# A minibinder for a Segatella copri leucine-rich repeat protein

The target was a leucine-rich repeat domain-containing protein from Segatella copri.

Target sequence: MKKKLLIIALCSIATHLFAYDFETNGIFYNIKSSKDLTAEVTNSSEVSYEGDIVIPDEVSFNGKTLKVVAIGIKSFLNSEKLTSVTFGKNVESIEDQAFCNCINLKDINIPHNVKTLGSNSFYGCNALTRITIPKSLTKIDYSAFADCANLSEIQFEDGLKIIGENMFEGCNSLTQIVIPNSVESIENYAFRFCEKLEKLIIEDGDTELCIGGFQPWSGTNVTDLYLGRNIGHLPGFYMQTFWVMTTPIQYTIGEKVTEMSWLACKNVETIVLKSIVPPACNSFSDSQYAKIKLYIPVGTKEAYMKAEPWKNFWNLTEGTPTGITHTIVDNDKIESIYSTNGCKVEKYVRGVNIVKMKSGKVYKIRK

Starting binder: SSSESEMYEEILDIAVEMEKEVLKVSREHYKEMKKGGGFGNPEMVEKFNKKFEKIFESAQKKIEEARRRARQ

Predicted starting complex, target first:
Amino acid sequence: MKKKLLIIALCSIATHLFAYDFETNGIFYNIKSSKDLTAEVTNSSEVSYEGDIVIPDEVSFNGKTLKVVAIGIKSFLNSEKLTSVTFGKNVESIEDQAFCNCINLKDINIPHNVKTLGSNSFYGCNALTRITIPKSLTKIDYSAFADCANLSEIQFEDGLKIIGENMFEGCNSLTQIVIPNSVESIENYAFRFCEKLEKLIIEDGDTELCIGGFQPWSGTNVTDLYLGRNIGHLPGFYMQTFWVMTTPIQYTIGEKVTEMSWLACKNVETIVLKSIVPPACNSFSDSQYAKIKLYIPVGTKEAYMKAEPWKNFWNLTEGTPTGITHTIVDNDKIESIYSTNGCKVEKYVRGVNIVKMKSGKVYKIRK
Amino acid sequence: SSSESEMYEEILDIAVEMEKEVLKVSREHYKEMKKGGGFGNPEMVEKFNKKFEKIFESAQKKIEEARRRARQ
Repeated sequence: MKKKLLIIALCSIATHLFAYDFETNGIFYNIKSSKDLTAEVTNSSEVSYEGDIVIPDEVSFNGKTLKVVAIGIKSFLNSEKLTSVTFGKNVESIEDQAFCNCINLKDINIPHNVKTLGSNSFYGCNALTRITIPKSLTKIDYSAFADCANLSEIQFEDGLKIIGENMFEGCNSLTQIVIPNSVESIENYAFRFCEKLEKLIIEDGDTELCIGGFQPWSGTNVTDLYLGRNIGHLPGFYMQTFWVMTTPIQYTIGEKVTEMSWLACKNVETIVLKSIVPPACNSFSDSQYAKIKLYIPVGTKEAYMKAEPWKNFWNLTEGTPTGITHTIVDNDKIESIYSTNGCKVEKYVRGVNIVKMKSGKVYKIRK
Repeated sequence: SSSESEMYEEILDIAVEMEKEVLKVSREHYKEMKKGGGFGNPEMVEKFNKKFEKIFESAQKKIEEARRRARQ
């Protein structure tokens, strides 16, 4: 009897990946450090979390006050009735599978002091529609938000350095992504199978962006690419530095881009260049020179007609594509509009409009 | 030149074919991850990374051959 009871108790302890040290107010905890007085949230094999959970800053156990510093491994795994979590101020990590398959979790704000996301930490959170990725993150393990099928809005905080491996794989409601110019790397498969992703904006910046050698954009439908930064070359990823993606129909190249060696997309129809100084670029095929519509800044035709490969394009135009304001990523504001007679007008007129931006840039827009 | 233009067309075709192969293997990888409830492991990651490396090495070899032919 006593030996059998010990075996049963040891079996319960041996399954402790779902076991806990103590419970208070409906939340299960492990002691993470008895020396530093820290605890982590965990699960119970017998009770699933439901509804709205508030993670406290601290918990009391046996006369000690413990800081809640982590959401432990598998803490809310498969908690299908969980609808929101509010984090305490001391949470610094969200561990592997912590919110995996929380299919009704819709209200979550990752604290600004969270430094790590574990693998699959929010995998399959189908009720998430938006998320802010805090700049405090220094480690993002693979698939952190993979298969968040209804995630349609991602805000990357300015200062974020890394977009992790598989981080948004299979996020099938994303239609546009904006990459802040603080991001230094986008890792392998980061947006793989974002099948509705049509517009990618890489913000203007002075630093190089490194892109993982295993196709972060594979299986997307990006038709409009805004590239605002040079793409860096990583040792060991030499095969992939030329293949940002194969789907774009239009490339818009920001004024800070000085070189391009990755325009190998067979489907490109339009290239819009924003730099006054022609960027360095690989050659194109004769068919591409004959068919691609090249747009350059007003007043730069002489410079571009002297520069390889740009001088070889048959369809070079100063300005922007007429009536295609939705394909030009514009973080600038309209200052004034003029008719072709040079008259300032208050709103667009039928025909060609000359649009001056606050930056001093000028566009031709046909209405 | 005609020879150089033909080289770039061939390289574009190699890139498109490589993308098709990458997508096929990527769908296998994704399907296996979903069987495990979305979980990868180091052995599975390494298995698929080696498959992708073989695809890229094959494409690189074809590109180098196309460049060699254009220089003749």

All structures and changes in binding described here were computed, not measured.

## The first helix and its neighbours

It was A15I that the first round evaluated, and the result was predicted to bind far more loosely than the parent sequence. The binder's Ala15 had rested against the target's Trp243. With isoleucine, the complex could not be modelled reliably, so no contacts explained the loss.

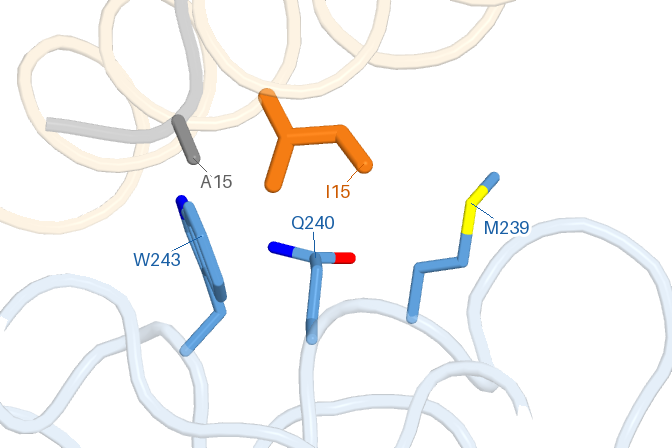
A15I near the target's Met239, Gln240 and Trp243, with the old side chain gray, the new one orange and target residues blue. In every panel, a dashed line is a polar contact in that particular model; the text counts only contacts that most of the models share.

Following Y8I, the binder was predicted to bind more strongly. Its Tyr8 had lain against the target's Ser283, whereas isoleucine also reached Phe284 and Ser285, suggesting that a compact, branched side chain fitted this loop better. The binder's Glu9 gained a salt bridge to the target's Lys266, while its Arg27 lost one to Glu195. This became the parent sequence.

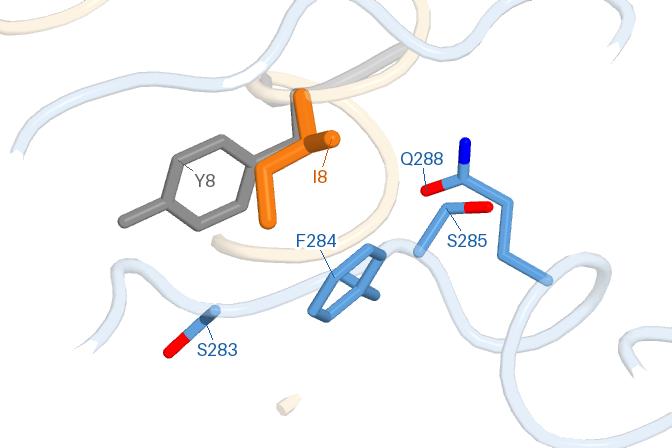
Y8I beside the target's Ser283, Phe284 and Ser285.

For this binder, E4L/I8F/E53D greatly hindered predicted binding. Leu4 gave up the hydrogen bond from Glu4 to the target's Ser283, and the shorter Asp53, on the second helix, only grazed the target's Phe214. Phe8 kept isoleucine's partners. No single swap could be blamed, and none was retained.

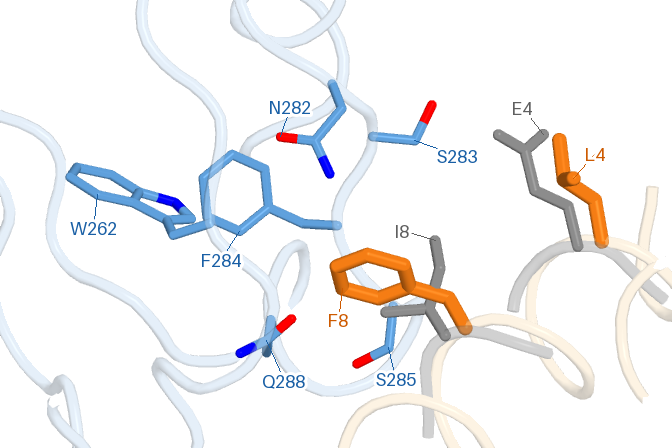
I8F and E4L near the target's Trp262, Ser283, Phe284 and Ser285.

Next came F56Y, which gave a binder predicted to be about as tight as the parent sequence. On the second helix, Phe56 had touched the target's Phe214 and Tyr238. Tyrosine kept only Phe214, and its hydroxyl found no target partner. Phenylalanine stayed.

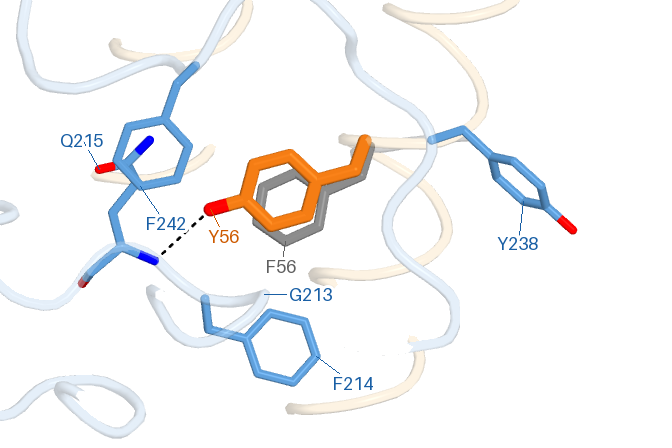
F56Y beside the target's Phe214 and Tyr238.

After E9M, the binder was expected to bind much more weakly, and the swap was dropped. Its Glu9 had formed a salt bridge with the target's Lys266 and a hydrogen bond with Ser285. No dependable complex emerged with methionine, whose uncharged side chain presumably could not replace these interactions.

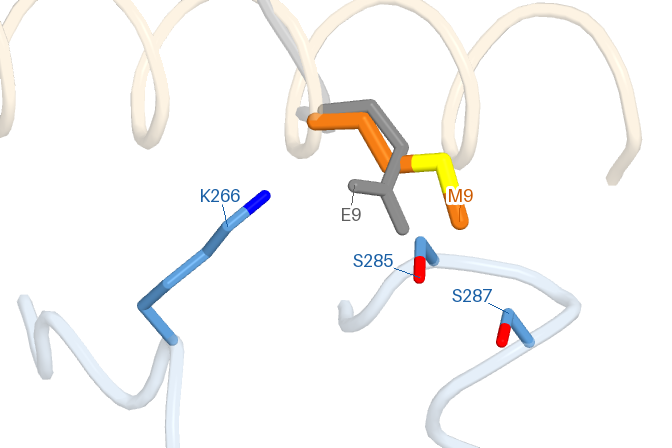
E9M, overlaid on the parent's pose, near the target's Lys266 and Ser285.

## The second helix and the connecting loop

E4Q/A15G/E53Q/E57W was roughly neutral for predicted binding. The binder's Gln4 lost the hydrogen bond to the target's Ser283, and Trp57 lost glutamate's contact with Tyr238. Gln53 still met the target's Phe214, Gly15 skimmed Trp243 and Thr246, and Arg27 regained its bridge to Glu195. Gains and losses may have cancelled, and the parent sequence stood.

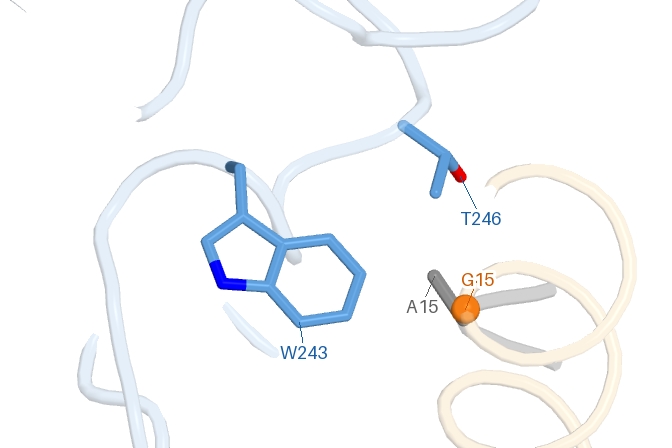
A15G near the target's Trp243 and Thr246.

The seventh round evaluated G37A/F39Q/G40N/F56Y, yielding a binder predicted to be tighter than its parent. In the binder's loop, Gly37 had lacked a lasting partner, but Ala37 leaned on the target's Tyr123 and made a backbone hydrogen bond to Asn120. Gln39 touched Asn120 more lightly than phenylalanine had. Asn40 kept its backbone bond to the target's Tyr142 and also nestled against it, while the binder's Gly38 gained a backbone bond to Ser143.

This time Tyr56 hydrogen-bonded to the backbone of the target's Gly213. Since F56Y alone had made little difference, the loop swaps probably contributed, perhaps because replacing glycines steadied the loop. All four were carried forward.

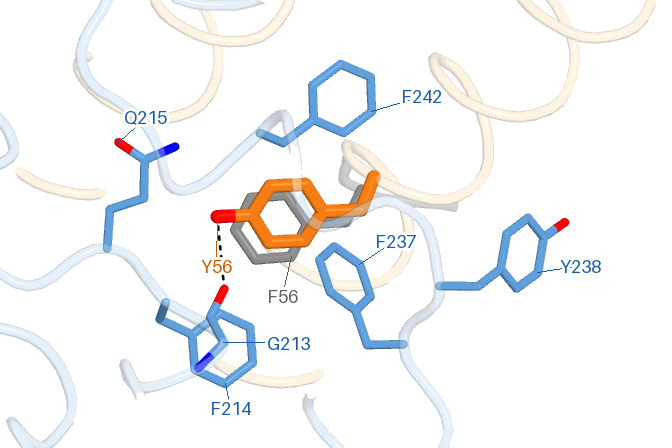
F56Y beside the target's Gly213, Phe214 and Tyr238.

## The middle of the first helix

Following A15I on this new parent, the binder was predicted to bind about as strongly as before. Its Ala15 had no persistent target contact here, and isoleucine merely brushed Thr246. The contrast with the first round suggested that tolerance for bulk depended on the rest of the binder. Alanine stayed.

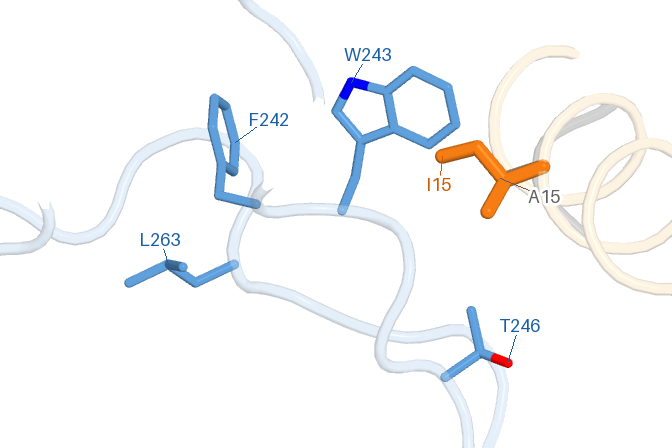
A15I near the target's Trp243 and Thr246.

For this binder, V16E left predicted binding essentially unchanged and was not adopted. Glutamate preserved valine's contact with the target's Lys266 and added a salt bridge, but the binder's Tyr56 lost its bond to Gly213, and its Glu53 left Phe214. Lys266 already had acidic partners on the binder, so another may have added little.

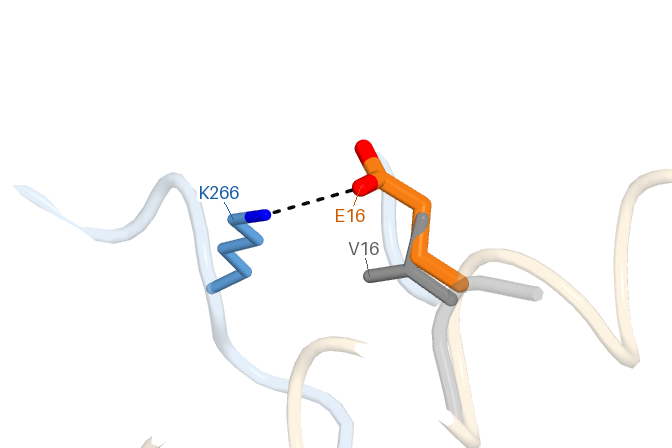
V16E beside the target's Lys266.

With M18K/V22S/H29V/E53S under evaluation, the resulting binder was predicted to be far looser than the parent sequence. Its His29 had lain against the target's Tyr189 and Arg192 and hydrogen-bonded to the arginine; valine, short and nonpolar, scarcely reached Arg192. Ser53 retreated from the target's Phe214, Ser22 made only slight contact, and position 18 engaged the target neither before nor after. The binder's Ala37 also lost its partners. The damage could not be assigned to one swap, and the set was discarded.

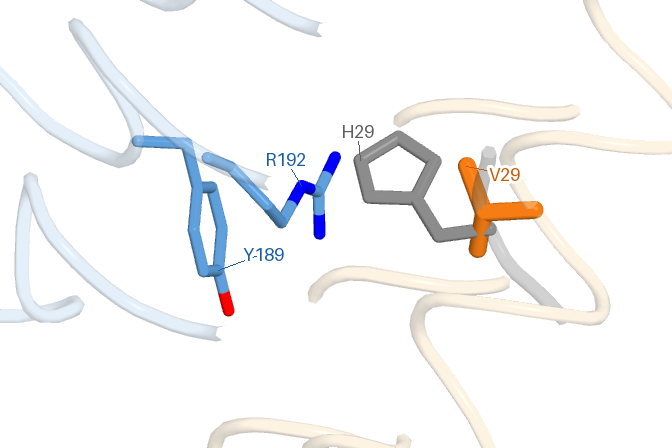
H29V beside the target's Tyr189 and Arg192.

After E19Q/S26G/E53I, the binder was expected to bind more strongly. Its Glu19 had rested against the target's Thr246, whereas glutamine, whose amide can donate a hydrogen bond, bonded to the backbone of Val244. Ile53 kept the contact with the target's Phe214, offering that ring a nonpolar neighbour. Gly26 surrendered serine's hydrogen bond to the target's Arg192 and most of its contact with Arg192 and Phe193. Elsewhere, the binder's Ala15 met Ala264 and its Asn49 bonded to Tyr189. The swaps shared the credit and entered the parent sequence together.

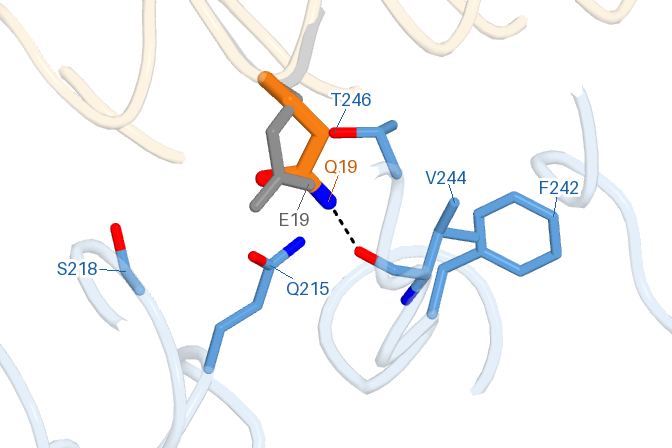
E19Q near the target's Val244 and Thr246.

V22S on its own hindered predicted binding and was rejected. The binder's Val22 had only grazed the target's Gln215 and Ser218, and serine still grazed Gln215, while Ala15 lost its contact with Ala264. These small changes explained little. Valine may have helped support the binder's own fold.

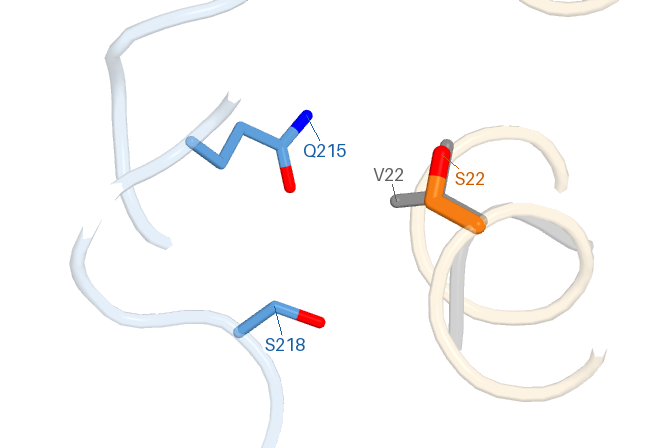
V22S near the target's Gln215 and Ser218.

## The face opposite Ala264 and Lys266

A15I was evaluated again, and the binder was predicted to be about as tight as its parent. Isoleucine kept alanine's contact with the target's Ala264 and added Trp243, while the binder's Gln19 gained a hydrogen bond to Thr246. The extra contact brought no evident advantage, so alanine remained.

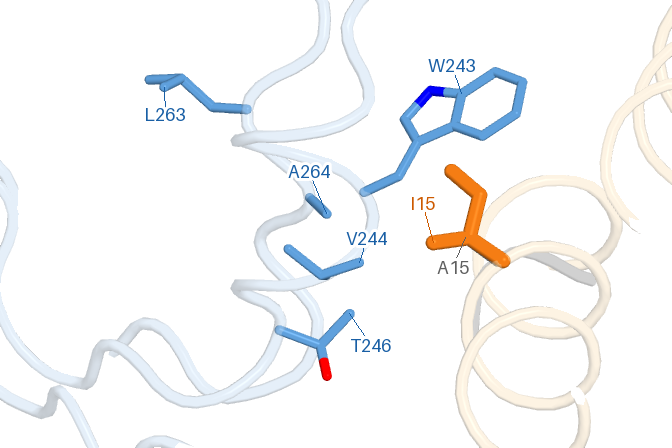
A15I beside the target's Trp243 and Ala264.

Following L12E/M33L/K34Q/N49H, predicted binding was much as before. The binder's Leu12 had covered the target's Ala264, Cys265 and Lys266; glutamate instead hydrogen-bonded to Gln288 and the Cys265 backbone. Gln34 replaced a salt bridge to the target's Asp147 with a hydrogen bond, His49 kept Phe214 but lost the bond to Tyr189, and Leu33 stayed as peripheral as methionine. The binder's Glu9 lost its polar links to Lys266 and Ser285. The new bonds perhaps offset these losses, and the parent sequence was kept.

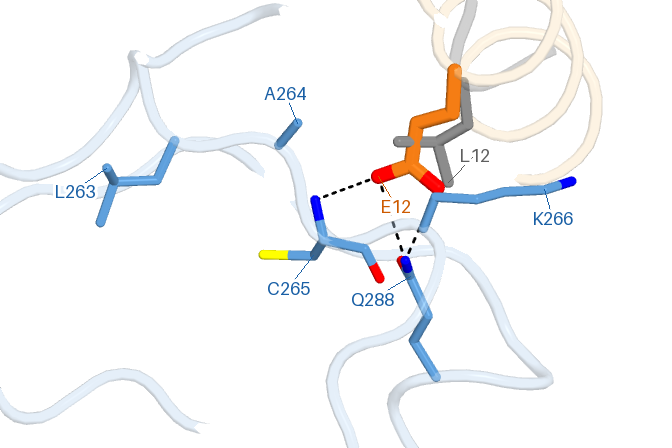
L12E near the target's Ala264, Cys265, Lys266 and Gln288.

For this binder, I8V/L12M/G26L severely hindered predicted binding. Val8 kept isoleucine's partners, Met12 exchanged the target's Cys265 for Gln288, and Leu26 pressed against its Tyr189, Arg192 and Phe193. Meanwhile the binder's Glu9 lost its bridge to Lys266, and Ala15 and Ala37 lost contacts. Leucine's bulk may have shifted the helix, though no swap was tested separately. All were dropped.

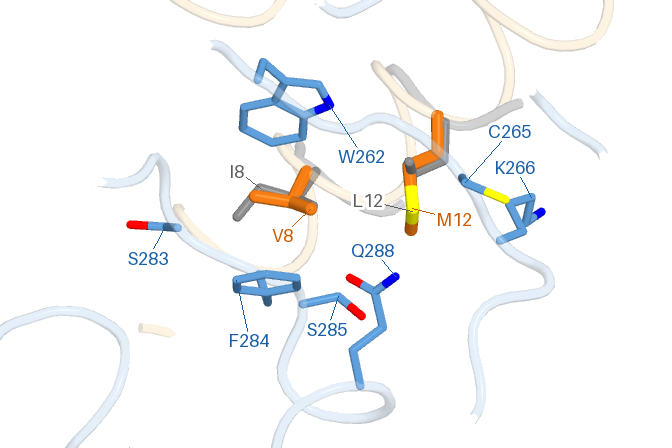
L12M and I8V near the target's Cys265, Lys266, Ser283, Phe284 and Ser285.

## The whole interface

The best design came from the eleventh round. It carried Y8I/E19Q/S26G/G37A/F39Q/G40N/E53I/F56Y, had a confidently modelled interface, and was predicted to bind far better than the starting binder.

Final binder: SSSESEMIEEILDIAVEMQKEVLKVGREHYKEMKKGAGQNNPEMVEKFNKKFIKIYESAQKKIEEARRRARQ

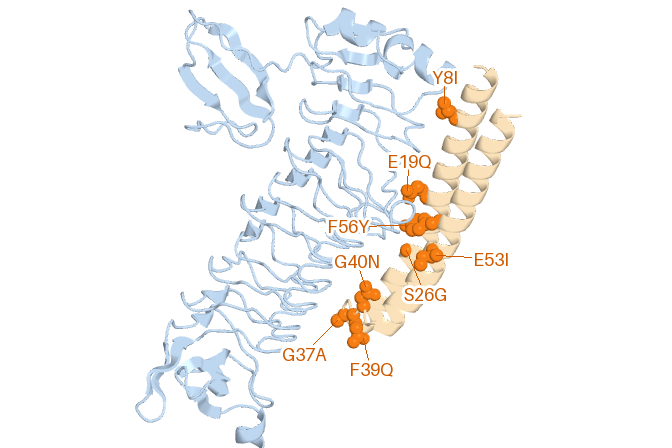
The final complex, with the target pale blue, the binder pale orange and side chains that differ from the start as orange spheres.

On the first helix, the predictions favored isoleucine at position 8 against the target's Ser283 to Ser285, and glutamate at 9 facing Lys266, which the binder's Asp13 also bridged. Further along, the favored design placed Gln19 by the target's Val244 backbone, His29 against Arg192, Leu23, Arg27 and Tyr30 around Phe193, and Lys34 opposite Asp147, although some of these positions were never varied.

The predictions also favored a loop with Ala37 and Asn40 against the target's Tyr123 and Tyr142, with backbone bonds to Asn120 and Ser143. On the second helix, they favored nonpolar and aromatic side chains, namely Phe52, Ile53 and Tyr56, around the target's Phe214.

They argued against methionine at binder position 9 and serine at 22, and gave no reason to enlarge Ala15. Valine at 29, leucine at 26, phenylalanine or valine at 8, and short polar residues at 53 were suspect, but appeared only in combined swaps.